# Mutating a nanobody against a Cytophagales protein

Target sequence: MTVNGDNINDTWYIKNIEYYPNCRIQVFTRWGNKVYESTGYNEPWNGTYNGKPLPMAAYYYIIDLGMNEKPVSGSITLIK

Starting nanobody: EVQLVESGGGLVQAGGSLRLSCVASGITDGLLLPAWYRQPPGNERDWVATILADVTYYADSVKGRFTVSRDNAKNTLYLQMNSLEPEDTATYYCWDHDYNIWGQGTLVTVSS

Computed backbone of the complex, before any changes:
Amino acid sequence: MTVNGDNINDTWYIKNIEYYPNCRIQVFTRWGNKVYESTGYNEPWNGTYNGKPLPMAAYYYIIDLGMNEKPVSGSITLIK
Amino acid sequence: EVQLVESGGGLVQAGGSLRLSCVASGITDGLLLPAWYRQPPGNERDWVATILADVTYYADSVKGRFTVSRDNAKNTLYLQMNSLEPEDTATYYCWDHDYNIWGQGTLVTVSS
């Protein structure tokens, strides 16, 4: 599963995530502060935290698909 | 320029413990998305553990026995291995997703 980061006004697309309604998704700053989390991906992340745009930077995600397998992890870069 | 160096491997009896270290050098930003893998003799490299911030995940075969942790100030990733079994015999590697680099590996041999 790969992800392409977009401008702050776009949502984060996660290929095939609709097949995993019980997935756990978490996104962090490089310093370890959580900026997004969900179970399932019904409300896609748009690069905001508490209703405010996040700074341009790389953010790091981990996705537990709920299959007792290696989670999907990587980074996404927010750009304007 | 960036290198990962694993250490702490060796020979241990079944039921024993070892603590592996992976030190990142040649960088100032530290490890961002590190993981431990292992390659048993004659087999493919298998995922062991991943850590991101305070979130950890483990392969089923090591869950409850291994603990991954990190010290960001030292750019070091750790793997505490307890209750070792002969099936844990492998070369252990660290890897960082963002740098897409592997360490040289450290051999762990668990005797029965």

The target is a gliding motility-associated C-terminal domain-containing protein from Cytophagales, or possibly one domain of it. Its site includes strand residues Phe28, Tyr60, Ile62, Ser73 and Gly74, and loop residues Arg30 and Asn68 through Pro71. Numbering is sequential along each chain, not by an antibody scheme.

All structures and outcomes here are computed, not measured in a laboratory. Every mutation is in the nanobody, and each trial is compared with the reference, the best design so far.

## Leucine in place of His97

Q: Does leucine in place of His97 help or hurt binding?

A: It is predicted to hurt greatly. His97, in CDR3, rests against target Gly74, whereas the leucine variant has no reliable pose. This spot may need a side chain capable of hydrogen bonding.

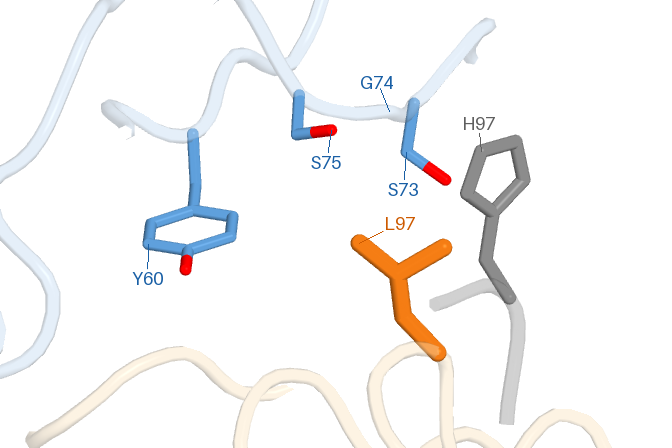
Leucine (orange) in place of His97 (gray), with target Tyr60, Ser73, Gly74 and Ser75 in blue. Here and below, any dashes link polar atoms that lie close in one sampled model; a bond that most other predictions lack is treated as absent in the text.

## Isoleucine in place of Tyr57

Q: Does isoleucine in place of Tyr57 affect binding?

A: It seems to: predicted binding weakens sharply. Tyr57, in CDR2, lies across target Ile62, Asp64 and Pro71. With isoleucine the placement becomes uncertain, perhaps because a short, branched side chain cannot span that patch.

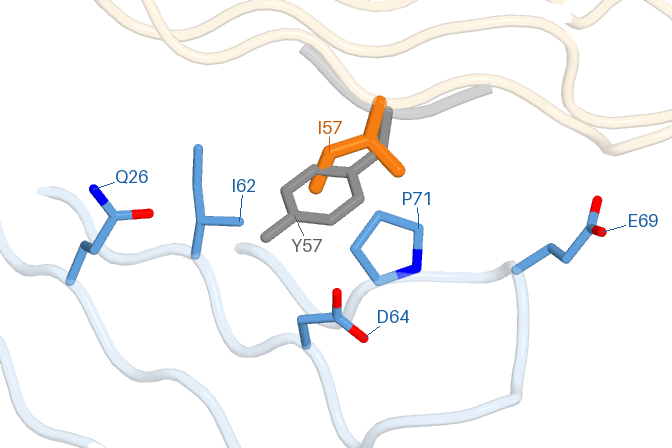
Isoleucine in place of Tyr57, with target Ile62, Asp64 and Pro71.

## Alanine in place of Tyr57

Q: Which way does binding move with alanine in place of Tyr57?

A: Far downward, in the prediction. No dependable complex emerges. A methyl group presumably leaves most of the ring's patch uncovered.

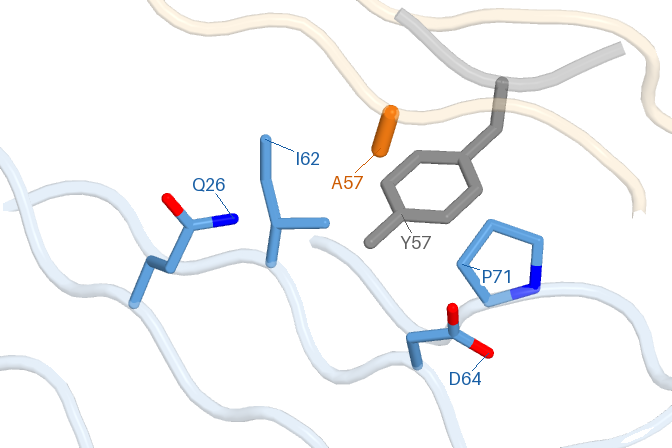
Alanine in place of Tyr57, with target Ile62, Asp64 and Pro71.

## Serine in place of Asp98

Q: Is serine in place of Asp98 a concern for binding?

A: Yes, binding is predicted to worsen greatly. Asp98, in CDR3, touches and hydrogen-bonds to target Tyr60. The serine variant has no convincing pose; serine is polar but may lack the necessary reach or charge.

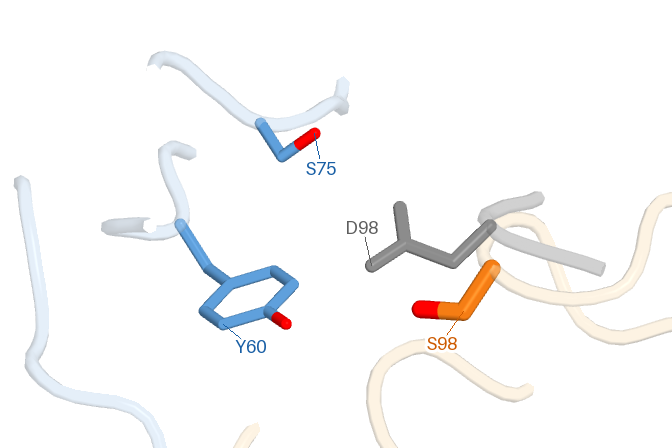
Serine in place of Asp98, with target Tyr60 and Ser75.

## Phenylalanine in place of Asp98

Q: With phenylalanine in place of Asp98, is binding tighter, looser or the same?

A: Much looser, as modelled, with no trustworthy pose. Phenylalanine cannot keep the hydrogen bond to target Tyr60, and bulk apparently does not compensate.

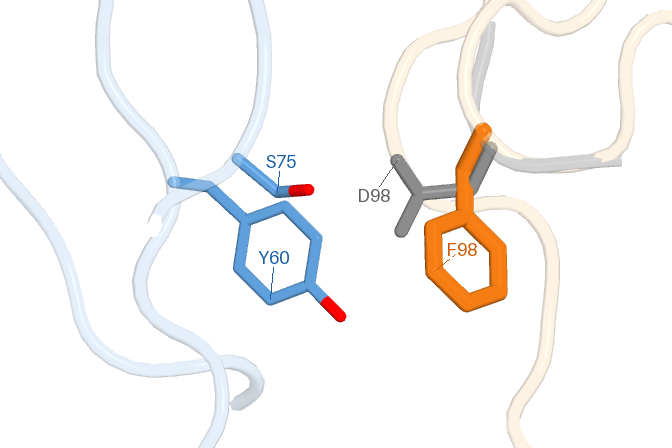
Phenylalanine in place of Asp98, overlaid on the reference pose, with target Tyr60 and Ser75.

## Tyrosine in place of Leu52

Q: True or false: tyrosine in place of Leu52 strengthens binding.

A: False; predicted binding gets far weaker. Leu52, in CDR2, nestles among target Phe28, Tyr60, Tyr61 and Ile62. Tyrosine leaves the docking unresolved, suggesting that this hydrophobic patch suits a compact, nonpolar side chain.

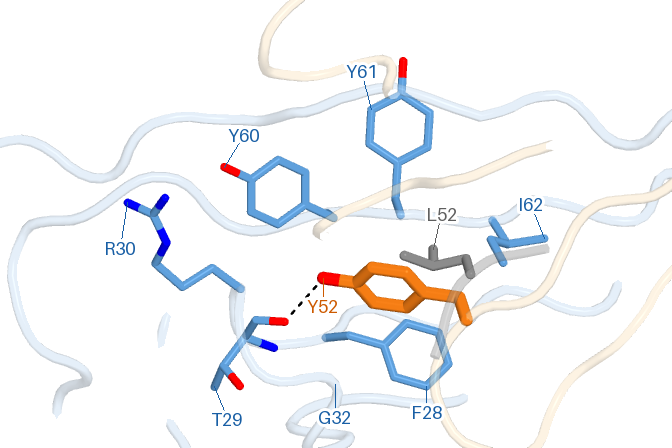
Tyrosine in place of Leu52, with target Phe28, Tyr60, Tyr61 and Ile62.

## Glutamate in place of Asp98

Q: Does glutamate in place of Asp98 help or hurt binding?

A: It is predicted to help. Glu98 still touches target Tyr60, but its hydrogen bond shifts to target Ser75. The longer side chain plausibly positions the same carboxylate better. This variant becomes the reference.

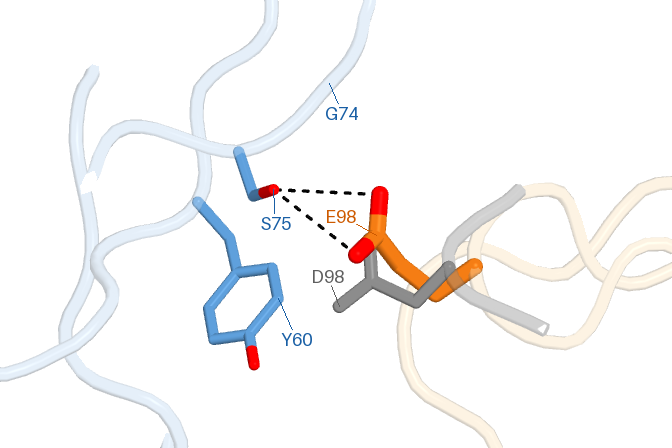
Glutamate in place of Asp98, with target Tyr60, Gly74 and Ser75.

## Arginine in place of Tyr99

Q: Does arginine in place of Tyr99 affect binding?

A: It seems to: predicted binding weakens severely, and the pose becomes unreliable. Tyr99, in CDR3, has no lasting target contact, so the contacts do not explain the loss.

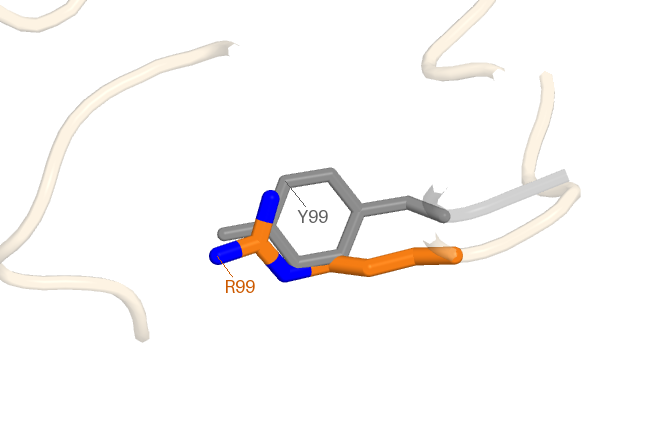
Arginine in place of Tyr99, with no target residue near enough to draw.

## Phenylalanine in place of Val55

Q: Which way does binding move with phenylalanine in place of Val55?

A: Steeply downward, as computed. Val55, in CDR2, sits against target Phe28. The variant finds no settled position, possibly because a ring crowds this space.

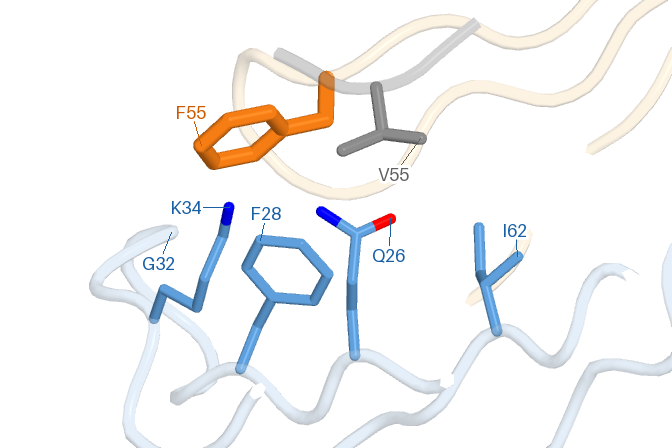
Phenylalanine in place of Val55, with target Gln26, Phe28 and Ile62.

## Tyrosine in place of Val55

Q: Is tyrosine in place of Val55 a concern for binding?

A: Yes, binding is expected to be far worse. This ring also yields no credible pose, supporting the idea that room beside target Phe28 is limited.

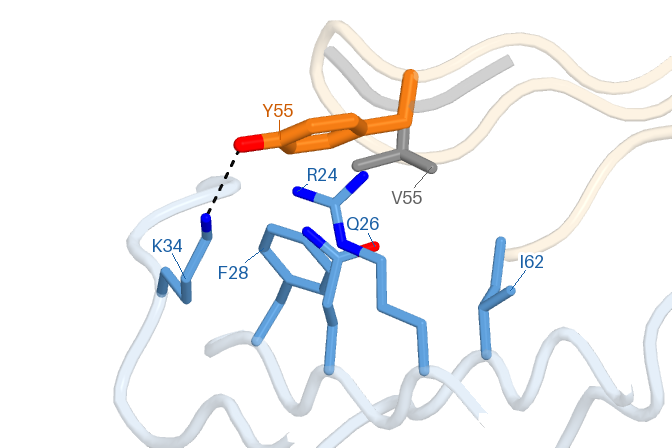
Tyrosine in place of Val55, with target Gln26, Phe28 and Ile62.

## Isoleucine in place of Leu33

Q: With isoleucine in place of Leu33, is binding tighter, looser or the same?

A: About the same, as predicted. Both isomers at this CDR1 position touch target Tyr60, Ser73 and Gly74. Nanobody His97 gains contact with target Ser73, including a backbone hydrogen bond, without clear benefit. The reference keeps leucine.

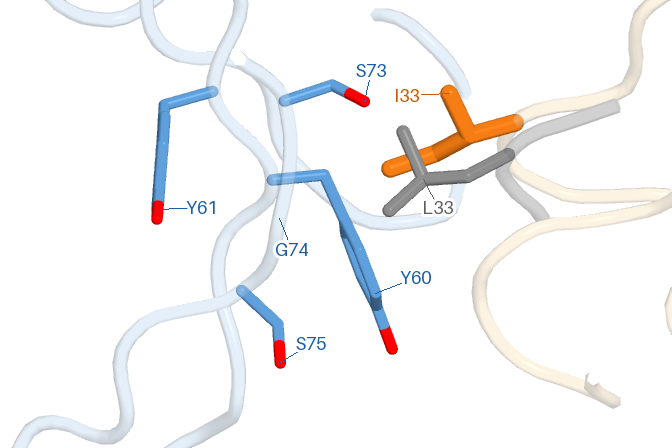
Isoleucine in place of Leu33, with target Tyr60, Ser73 and Gly74.

## Isoleucine, glycine and arginine in place of Leu32, Pro34 and Tyr99

Q: True or false: isoleucine in place of Leu32, glycine in place of Pro34 and arginine in place of Tyr99 together strengthen binding.

A: True, predicted binding improves. In CDR1, Ile32 keeps leucine's contact with target Tyr60 and adds target Arg30. Positions 34 and 99 have no steady target contact before or after.

Elsewhere, nanobody His97 meets target Ser73 and hydrogen-bonds to its backbone. Nanobody Glu98 moves its hydrogen bond from target Ser75 to Tyr60, while nanobody Leu33 loses touch with that tyrosine. Glycine might let CDR1 settle differently, but no single mutation can be credited. Arg99 fares badly alone, so its effect appears to depend on context. All three enter the reference.

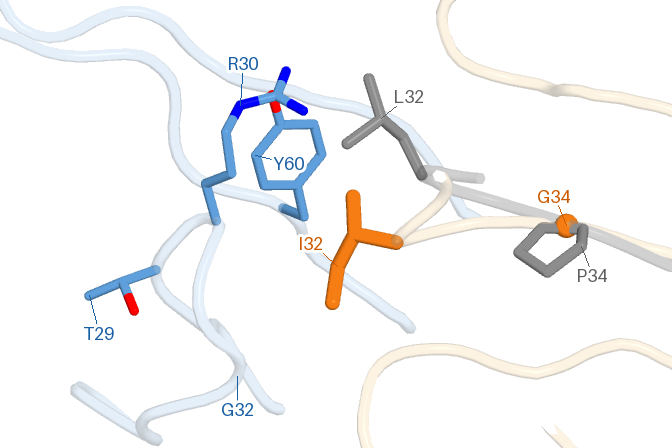
Isoleucine in place of Leu32 and glycine in place of Pro34, with target Arg30 and Tyr60.

## Glutamate, asparagine and aspartate in place of Asp54, Tyr57 and Glu98

Q: Do glutamate in place of Asp54, asparagine in place of Tyr57 and aspartate in place of Glu98 together help or hurt binding?

A: They are predicted to hurt badly. In CDR2, Glu54 presses on target Phe28, which Asp54 only grazes, and forms a salt bridge with target Lys34. Asp98 keeps the contacts with target Tyr60 and adds a salt bridge to target Arg30.

However, Asn57 loses target Ile62 and Asp64, retaining only Pro71. Nanobody His97 also trades target Ser73 for Gly74, and nanobody Asp60 meets target Asn68. Losing the Tyr57 ring is a likely cause, given the earlier trials there, though this trial does not isolate it.

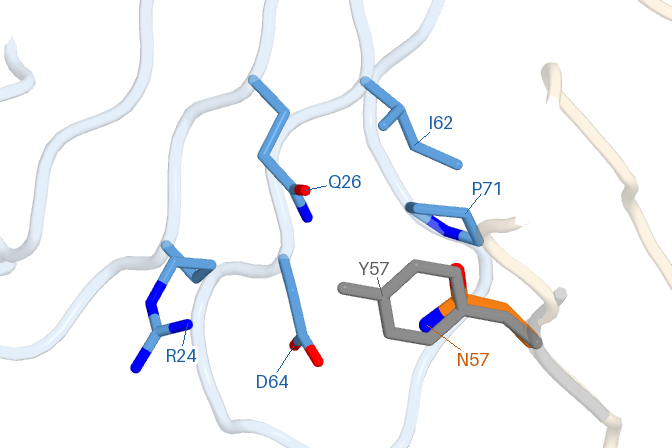
Asparagine in place of Tyr57, with target Ile62, Asp64 and Pro71.

## Lysine in place of Leu52

Q: Does lysine in place of Leu52 affect binding?

A: It seems to: predicted binding weakens drastically, with no well-defined pose. Putting a charge into the hydrophobic patch around target Phe28 and Ile62 is probably costly.

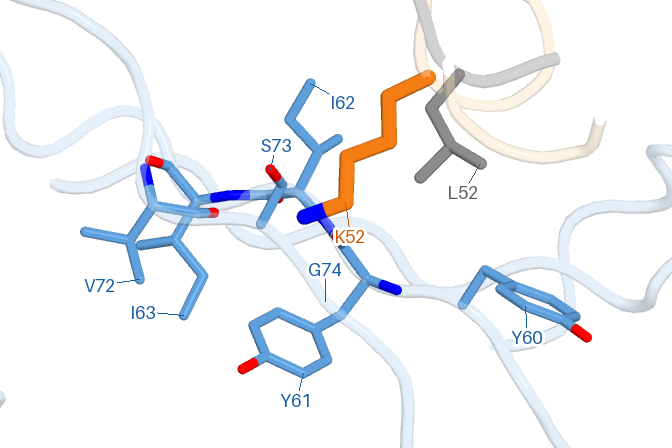
Lysine in place of Leu52, overlaid on the reference pose, with target Tyr60, Tyr61 and Ile62.

## Histidine in place of Arg99

Q: Which way does binding move with histidine in place of Arg99?

A: In neither direction appreciably, as modelled. Neither residue holds a target contact, although nanobody His97 shifts from target Ser73 to Gly74 and Ser75. The reference keeps arginine.

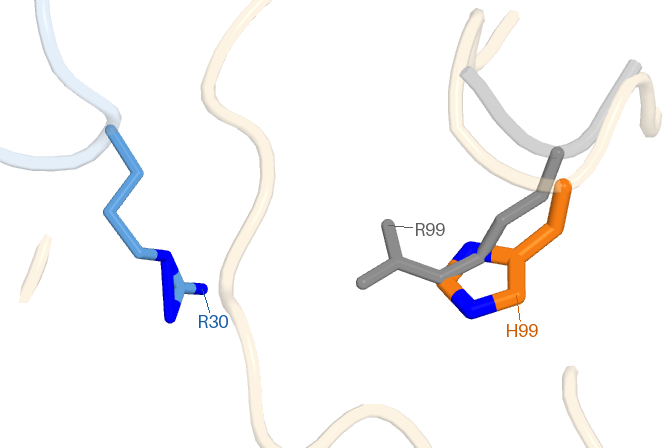
Histidine in place of Arg99, with target Arg30.

## Glutamine in place of His97

Q: Is glutamine in place of His97 a concern for binding?

A: No, it is predicted to enhance it. Gln97 keeps histidine's hydrogen bond to the backbone of target Ser73 and also bonds to that serine's side chain. A flexible amide seems to suit this polar spot, as leucine does not. The mutation joins the reference.

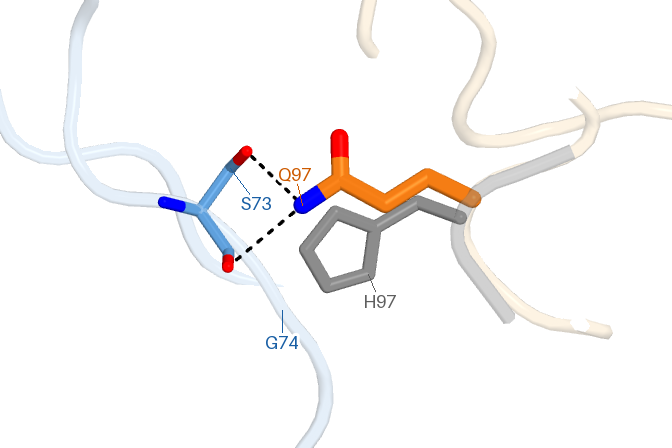
Glutamine in place of His97, with target Ser73 and Gly74.

## What this target wants from a binder

Best design overall: EVQLVESGGGLVQAGGSLRLSCVASGITDGLILGAWYRQPPGNERDWVATILADVTYYADSVKGRFTVSRDNAKNTLYLQMNSLEPEDTATYYCWDQERNIWGQGTLVTVSS

This nanobody carries Ile32, Gly34, Gln97, Glu98 and Arg99. Its modelled interface is confident, and its predicted binding is far better than the starting design's.

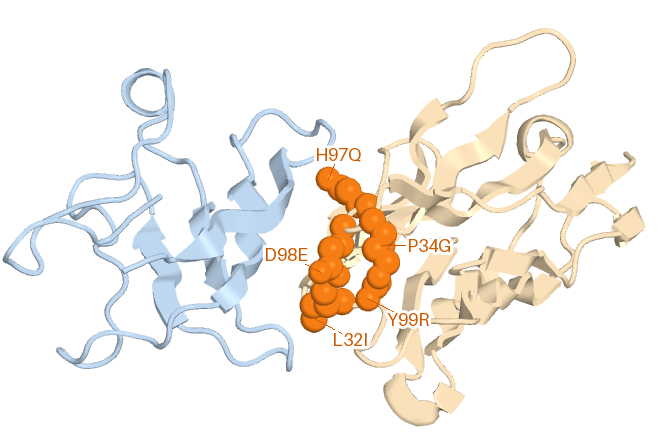
The final complex, with the target pale blue, the nanobody pale orange and the mutated side chains as orange spheres.

In CDR2, the predictions favor leucine at 52 among target Phe28, Tyr60, Tyr61 and Ile62, small valine at 55 beside target Phe28, and tyrosine at 57 across target Ile62, Asp64 and Pro71. In CDR3, they favor glutamine at 97 for target Ser73, and glutamate at 98, which in the final model hydrogen-bonds to target Tyr60 and forms a salt bridge with target Arg30.

Aliphatic side chains at nanobody positions 32 and 33 cover target Tyr60, Ser73 and Gly74. Nanobody Asp29 pairs with target Arg30, and framework Tyr37 and Trp47 engage the target loop around Lys70, though these three go untested. Nanobody Arg99 lies near the like charge of target Arg30, and histidine serves about as well in the design where it is tried.

The predictions argue against tyrosine or lysine at nanobody position 52, aromatic rings at 55, smaller side chains at 57, leucine at 97, and losing the carboxylate at 98.